User: The target is an Imm33-like domain-containing protein: MNIKESQLKICAKYQSEFEQLKPNEMVAIALDTLGQMPIVGQRIVLEKDEKVSWFIYCGEYSDANDFYKPIHWYHLIEILPEVLPYLGLEQGFRFIIDNEGYEDVWKDEN

The starting antibody Fv, numbered sequentially along each chain, is: VH: QVQLVQSGAEVKKPGASVKVSCKAFGYNFLIYAVHWVRQAPGQGLEWVGWISFSKGIANYAQKFQGRVTMTRDTSISTAYMELSRLRSDDTAVYYCARLDYVLDALDIWGQGTMVTVSS VL: DIQMTQSPSSVSASVGDRVTIACRASESIDSVLNWYQQRPGKAPQLLIYAASTLQSGVPSRFSGSGSGTDFTLTINSLQPEDFATYYCQQHYYGLVTFGGGTKLEIK

Here is the predicted structure of the unmutated complex.
């Protein structure tokens, strides 16, 4: 199943509009947390001059200024392919997944 | 010191295989990729493919599909490129290089491994 | 596949000259373009990433510009160590393409 097909399935399952990432769009990822569980993602609602909507970390969150690093989204194919099905969810969605089948997906109510 | 150190020069006959190693030092190799780039004598740079250290997922340039295999051994911080069914036009210096995902650029290069294919 | 066309293929210049090297992508790559320097007998070295950002340790006489499909590398006031071959490179969807290179020779 290709990336787009899996994204469309997740969007349908959770009643999200499909918001496809642009070819060179970036995501914010906590690279130093790779390998930890669970995997947590949030697609924020962009303000006018913001370009990065997805924020992804593994394990424990940190509010350190250098916690997130911007990378092109397609590098997730190489380092965190588990999140790819969720990246078509529209702004305002969150997910939590792990390596044992746990999946929690919801849209922020405000 | 952050560096990539490659295995030594190889002389091969047409039809043989070669396996080049690239050992990483001085950085957290698990959050980077290794790219392989070759350069025939007097020619430009040609991308062969990449492998991620963390997942061992590889992607190859179409020209090399079916002839190249990239692997890694995380216990010794080493990436490998194996090229099979060698031909004379595979004669080149083979470089490994680190991709920094944030820069999206090859910021550290190995010294190169000369592979000569001659009958 | 994105094609990278680099021009000129070679240029002769004197120490102190200003040189501009062009690179064109067959389709838009935004600013995802890198420049490398390769001195004779050495591995390439990163000069510029993201079209215009100098890598640490690179002299300020180097600059890059452009976005979309058309990019330039400019070297102001050439020094003897700048005579080398220069390559542009893009990285789109995990596929890498280098330009054909520009050999900068002393004359």
């Amino acid at each position: 199943m290709n990336i787009k097909e899996s994204q469309l399935k997740i969007c349908a399952k959770y009643q999200s509009e499909f918001e496809q990432l642009k070819p060179n769009e970036m995501v914010a990822i906590a690279l130093d947390t790779l390998g930890q569980m669970p995997i947590v993602g949030q697609r924020i609602v962009l303000e006018k001059d913001e370009k990065v909507s997805w924020f992804i970390y593994c394990g424990e969150y940190s509010d350190a200024n250098d916690f997130y690093k911007p990378i092109h989204w397609y590098h997730l194919i190489e380092i965190l392919p588990e999140v790819l099905p969720y990246l078509g969810l529209e702004q305002g969605f969150r997910f939590i997944i792990d390596n044992e089948g746990y999946e929690d997906v919801w849209k922020d109510e405000n | 010191q952050v560096q990539l150190v490659q295995s030594g020069a190889e002389v091969k006959k047409p039809g043989a295989s070669v396996k080049v190693s690239c050992k990483a030092f001085g950085y957290n190799f698990l959050i980077y990729a290794v790219h392989w780039v070759r350069q025939a004598p007097g020619q430009g740079l040609e991308w062969v493919g990449w492998i991620s250290f963390s997942k061992g997922i590889a992607n190859y340039a179409q020209k090399f599909q079916g002839r190249v295999t990239m692997t890694r051994d995380t216990s010794i911080s080493t990436a490998y490129m194996e090229l099979s069914r060698l031909r004379s036009d595979d004669t080149a210096v083979y470089y490994c290089a680190r991709l920094d995902y944030v820069l999206d650029a090859l910021d550290i290069w190995g010294q190169g491994t000369m592979v000569t294919v001659s009958s | 596949d994105i094609q990278m066309t680099q021009s000129p293929s070679s240029v002769s210049a004197s120490v102190g000259d200003r040189v501009t090297i062009a690179c064109r992508a067959s389709e838009s790559i935004d600013s995802v373009l890198n420049w490398y320097q390769q001195r004779p007998g050495k591995a390439p070295q990163l000069l510029i990433y993201a079209a215009s950002t100098l890598q640490s340790g690179v002299p300020s006489r180097f600059s890059g510009s452009g976005s979309g499909t058309d990019f330039t590398l400019t070297i102001n006031s050439l020094q003897p160590e700048d005579f080398a071959t220069y390559y542009c490179q893009q990285h789109y969807y995990g596929l890498v393409t280098f330009g054909g290179g520009t050999k900068l020779e002393i004359k």

Reply: All structures and binding outcomes here are computed predictions, not measurements.

User: What happens with heavy Trp50 to Tyr and heavy Tyr101 to Trp?

Reply: Trp50 in CDR-H2 rests on target Glu78. Tyr101 in CDR-H3 hydrogen-bonds to that glutamate and also contacts target Ile71, His75 and Ile79. Predicted binding is far weaker, so the start remains the current lead. Tyr50 bonds to Glu78, but Trp101 loses its own bond and the Ile71 contact, while heavy Asp104 loses its bond to target Tyr74. The larger ring may fit poorly and displace the loop.

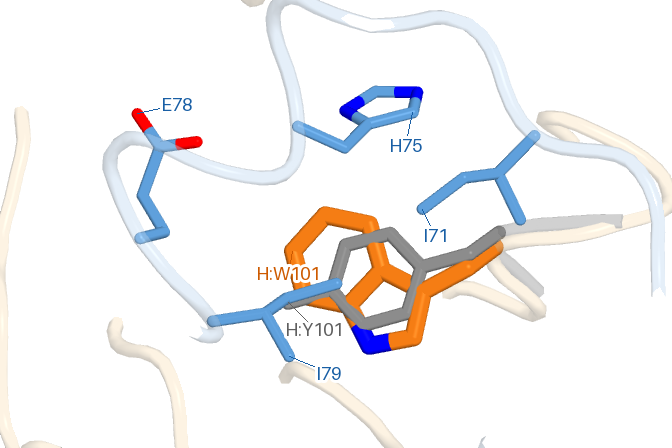
Heavy Tyr101 (old side chain, gray) to Trp (new, orange), with target Ile71, His75, Glu78 and Ile79 in blue. Here and below, any dashes link polar atoms that lie close in one sampled model; some don't hold up in repeat predictions, and the text doesn't count them.

User: What about heavy Ala58 to Thr with light Val32 to Ser?

Reply: Ala58 in CDR-H2 has no lasting target contact, and Val32 in CDR-L1 touches target His72. Predicted binding is about the same, and neither change is kept. Thr58 also makes no steady contact, and Ser32 only grazes target Asn24, suggesting that Val32 contributes little.

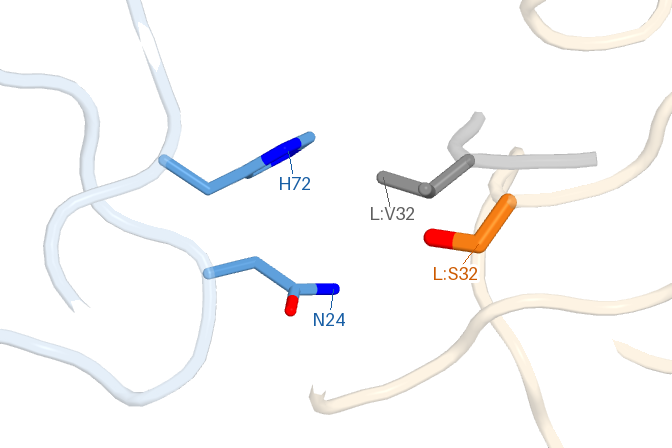
Light Val32 to Ser, with target Asn24 and His72.

User: And heavy Ala33 to Ser with heavy Tyr101 to Phe?

Reply: Ala33 in CDR-H1 just reaches target Glu78, the hydrogen-bond partner of Tyr101. Predicted binding is stronger, making this variant the current lead. Phe101 keeps the ring contacts, and Ser33 now bonds to Glu78. Serine may take over the lost hydroxyl's job, though neither change can be credited alone.

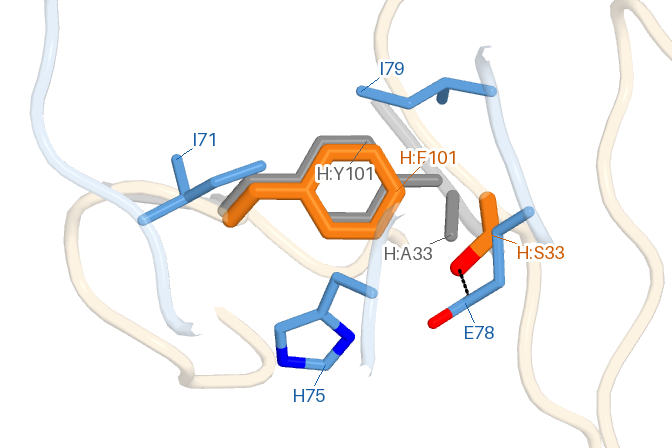
Heavy Tyr101 to Phe and Ala33 to Ser, with target Ile71, His75, Glu78 and Ile79.

User: How do heavy Ile31 to Thr and heavy Ser54 to Phe fare?

Reply: Ile31 in CDR-H1 lies against target Leu31 and Leu34, while Ser54 in CDR-H2 brushes target Glu78 and Ile79. With predicted binding essentially unchanged, the current lead stays. Thr31 keeps only the Leu31 contact, and Phe54 meets target Leu34, Gly35 and Ile79. Hydrophobic gains and losses may cancel.

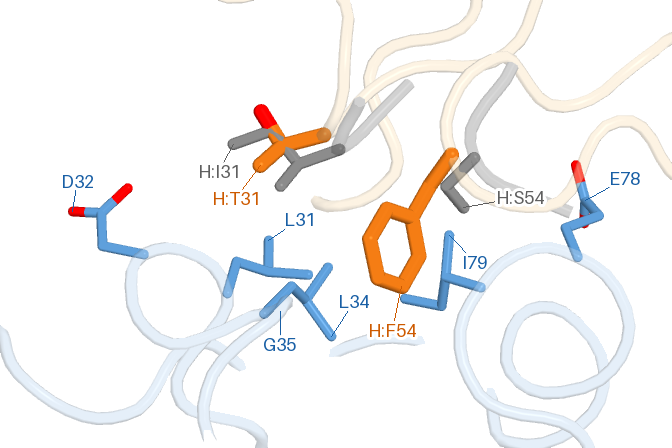
Heavy Ser54 to Phe and Ile31 to Thr, with target Leu31, Leu34, Gly35 and Ile79.

User: What about heavy Trp50 to Lys and heavy Phe101 to Leu?

Reply: Trp50 touches target Ile77 and Glu78, and Phe101 covers target Ile71, His75, Glu78 and Ile79. The variant is dropped for weaker predicted binding. Lys50 forms a salt bridge with Glu78 but leaves Ile77, Leu101 reaches only His75 and Ile79, and heavy Ser33 loses its bond. A charge pair apparently cannot replace the packing of two aromatic side chains.

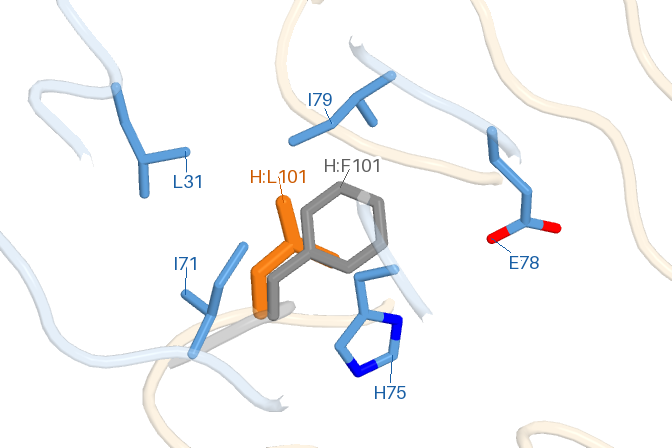
Heavy Phe101 to Leu, with target Ile71, His75, Glu78 and Ile79.

User: And light Val32 to Asp with light Tyr93 to Gly?

Reply: Val32 now only skims target His72 and Tyr74, while Tyr93 in CDR-L3 rests on target Pro23 and Tyr74. This variant has stronger predicted binding and becomes the current lead. Gly93 makes little contact, but light Asp32 and Asp30 hydrogen-bond to target Asn24, light His91 adds a side-chain bond to Tyr74, and heavy Asp104 settles against His72. Removing the bulky ring may let these polar groups seat better.

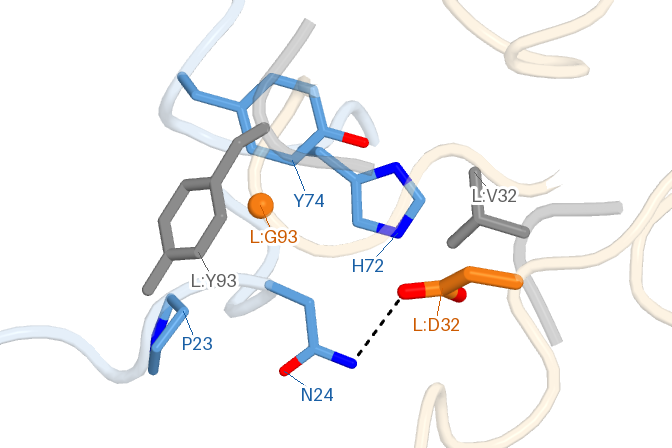
Light Tyr93 to Gly and Val32 to Asp, with target Pro23, Asn24, His72 and Tyr74.

User: What comes of heavy Lys55 to Tyr and heavy Leu99 to Phe?

Reply: Lys55 in CDR-H2 runs along target Glu78, Ile79 and Pro81 and forms a salt bridge with Glu82. Leu99 in CDR-H3 touches target His75. Predicted binding weakens, so the current lead holds. Tyr55 trades the salt bridge for a hydrogen bond. Phe99 still meets His75, but heavy Asp104 loses its bond to target Tyr74 and its packing against His72 and His75. Either change could be responsible.

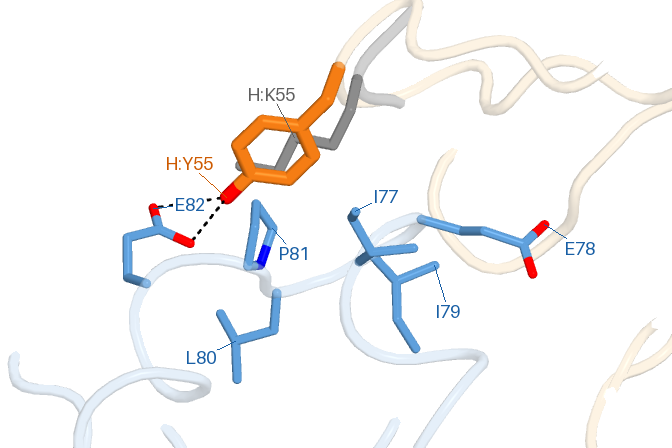
Heavy Lys55 to Tyr, with target Glu78, Ile79, Pro81 and Glu82.

User: How about heavy Leu103 to Lys with light His91 to Asp?

Reply: Leu103 in CDR-H3 has no stable target contact. His91 in CDR-L3 hydrogen-bonds to target Tyr74 through both backbone and side chain. Predicted binding is weaker, and both changes are discarded. Lys103 finds no partner, Asp91 keeps only the backbone bond, and light Asp32 switches from target Asn24 to His72. The missing Tyr74 bond is a plausible cause.

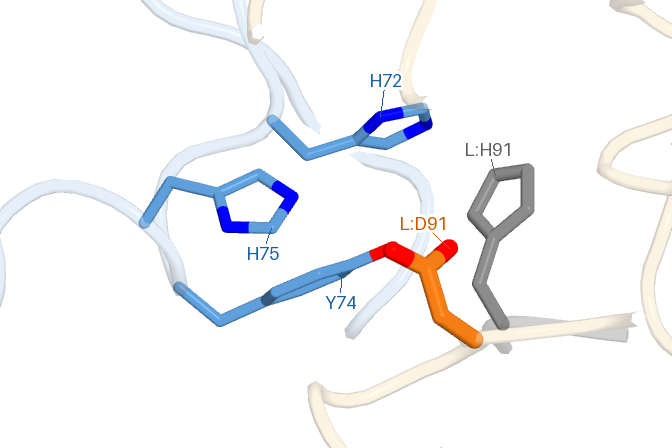
Light His91 to Asp, with target His72, Tyr74 and His75.

User: What if heavy Lys55 to Tyr accompanies light His91 to Asp?

Reply: Lys55 pairs with target Glu82, and His91 with target Tyr74. The current lead stays, as the variant's predicted binding is weaker. Tyr55 spreads across target Ile79 to Glu82, and light Asp30 gains a salt bridge with target Lys51. These seem not to repay losing the Glu82 salt bridge and the side-chain bond to Tyr74.

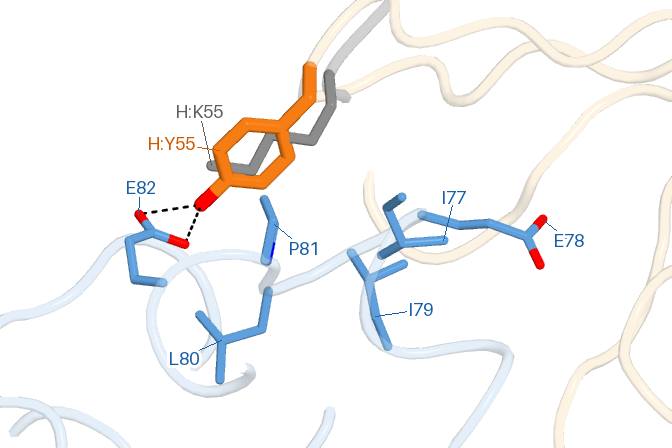
Heavy Lys55 to Tyr, with target Ile79, Leu80, Pro81 and Glu82.

User: And heavy Ala58 to Thr with heavy Leu99 to Phe?

Reply: Ala58 has no regular partner, while Leu99 sits against target His75. Predicted binding comes out weaker, so neither is adopted. Their own contacts are unchanged, but heavy Asp104 and light His91 each lose a bond to target Tyr74, and Asp104 stops packing against His75. Since Thr58 appears in an earlier neutral variant, crowding by Phe99 is the likelier cause.

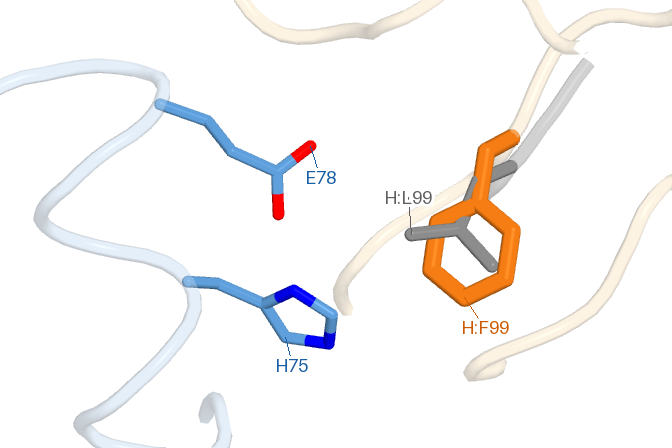
Heavy Leu99 to Phe, with target His75 and Glu78.

User: What do heavy Lys55 to Arg and heavy Phe101 to Tyr do?

Reply: Lys55 bridges to target Glu82, and Phe101 lies on target Ile71 and the helical His75, Glu78 and Ile79. Predicted binding hardly moves, leaving the current lead in place. Arg55 keeps the salt bridge and bonds to the Ile79 backbone, while Tyr101 bonds to Glu78. Preserving charge and ring shape seems to matter more than adding hydrogen bonds.

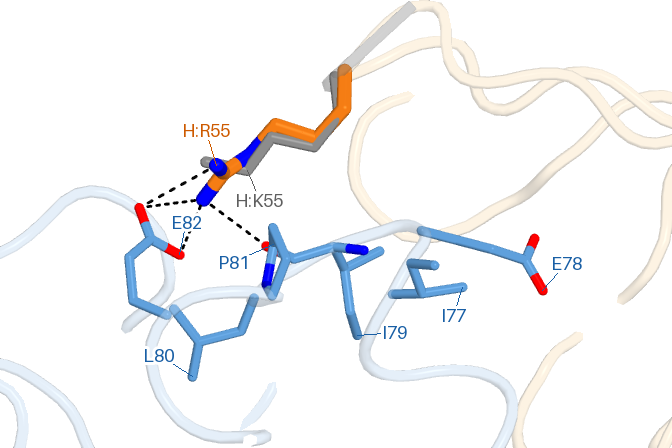
Heavy Lys55 to Arg, with target Glu78, Ile79, Pro81 and Glu82.

User: What about heavy Leu99 to Phe with light His91 to Asp?

Reply: Leu99 contacts target His75, and His91 bonds to neighboring Tyr74. Weaker predicted binding rules this variant out. Light Gly93 gains a backbone bond to Tyr74, but light position 91 and heavy Asp104 each lose a bond to it, and Asp104 loses its histidine packing. Both changes probably disturb the same polar network.

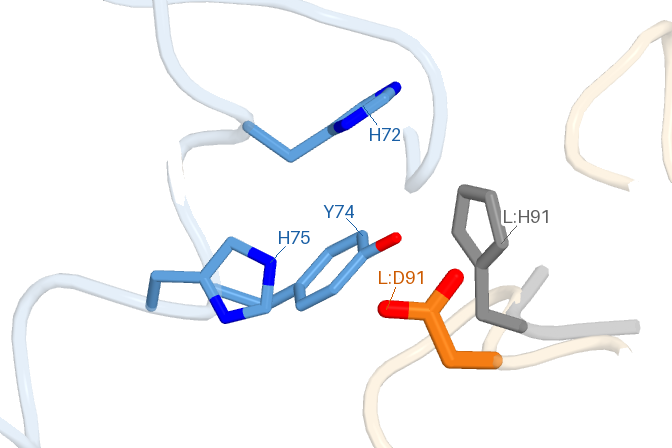
Light His91 to Asp, beside target His72, Tyr74 and His75.

User: How do heavy Ile31 to Leu and light Asp32 to Val fare?

Reply: In the current lead, Ile31 only grazes target Leu31, Asp32 and Leu34, while light Asp32 bonds to target Asn24. Predicted binding is similar, and neither change is kept. Heavy Leu31 stays peripheral, and Val32 rests on target His72. The Asn24 bonds and light His91's side-chain bond to target Tyr74 disappear, perhaps offset by a salt bridge from light Asp30 to target Lys51. Light Asp32 thus appears dispensable.

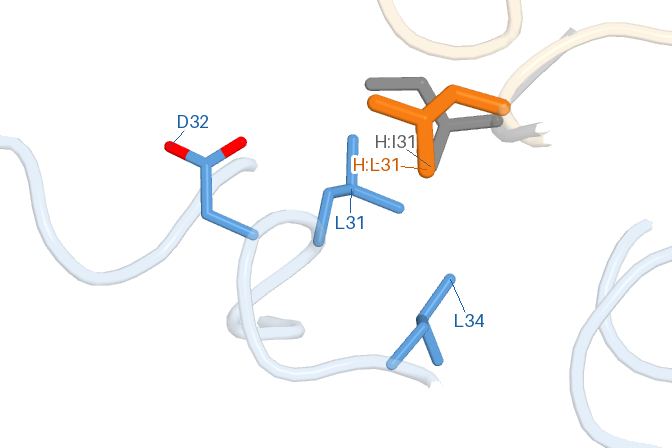
Heavy Ile31 to Leu, with target Leu31, Asp32 and Leu34.

User: And heavy Ile31 to Leu with light His91 to Asp?

Reply: Ile31 lightly touches the patch around target Leu34, and His91 bonds twice to target Tyr74. Predicted binding is weaker than for the current lead, which stands. Heavy Leu31 settles on Leu34, but Asp91 lacks the side-chain bond. The preceding variant tolerates losing that bond, so the added negative charge or missing ring may also matter.

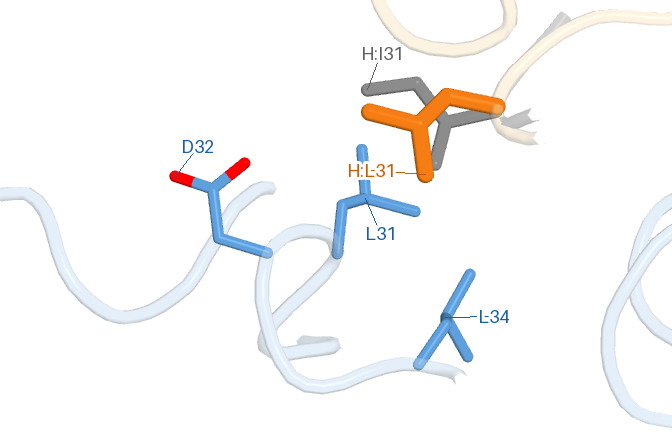
Heavy Ile31 to Leu, beside target Leu31, Asp32 and Leu34.

User: What happens with heavy Leu99 to Phe and light Asp32 to Val?

Reply: Leu99 touches target His75, and Asp32 bonds to target Asn24. The pair gives weaker predicted binding and is set aside. Val32 merely brushes target His72 and Tyr74. Phe99 keeps its contact, but heavy Asp104 loses its Tyr74 bond and His75 packing, as in every Phe99 variant, again suggesting crowding.

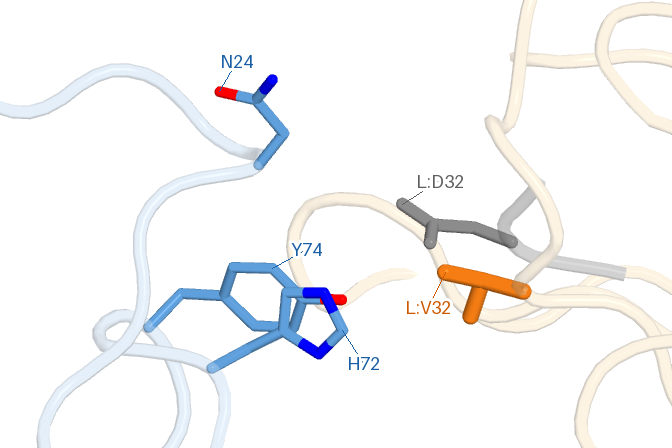
Light Asp32 to Val, with target Asn24, His72 and Tyr74.

User: Which design is best overall, and what does this target want?

Reply: The best carries heavy Ala33 to Ser, heavy Tyr101 to Phe, light Val32 to Asp and light Tyr93 to Gly. Its predicted binding is far stronger than the start's, with a confidently modelled interface: VH: QVQLVQSGAEVKKPGASVKVSCKAFGYNFLIYSVHWVRQAPGQGLEWVGWISFSKGIANYAQKFQGRVTMTRDTSISTAYMELSRLRSDDTAVYYCARLDFVLDALDIWGQGTMVTVSS VL: DIQMTQSPSSVSASVGDRVTIACRASESIDSDLNWYQQRPGKAPQLLIYAASTLQSGVPSRFSGSGSGTDFTLTINSLQPEDFATYYCQQHYGGLVTFGGGTKLEIK

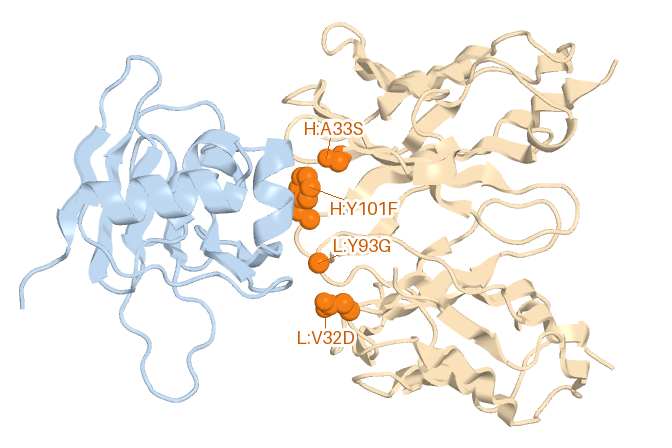
The final complex, with the target pale blue, the binder pale orange and side chains differing from the start as orange spheres.

Along the target's helical stretch from His75 to Glu82, the predictions favor Phe or Tyr at heavy 101, with heavy Trp50 against Ile77 and Glu78. Small hydroxyl side chains at heavy 33, 52 and 54 bond to Glu78 or its backbone, and positively charged Lys or Arg at heavy 55 pairs with Glu82.

Around target His72, Tyr74 and His75, they favor hydrogen bonds from heavy Asp104 and light His91, with leucine at heavy 99 and probably glycine at light 93 leaving room. Light Tyr92 covers target Pro23 and Asn24, while heavy 31 and light 32 appear tolerant.

They disfavor Phe at heavy 99 and Asp at light 91, each linked to weaker predicted binding in every pairing. Variants with Trp or Leu at heavy 101, Tyr or Lys at heavy 50, or Tyr at heavy 55 also fare worse, though none of those changes is tested alone.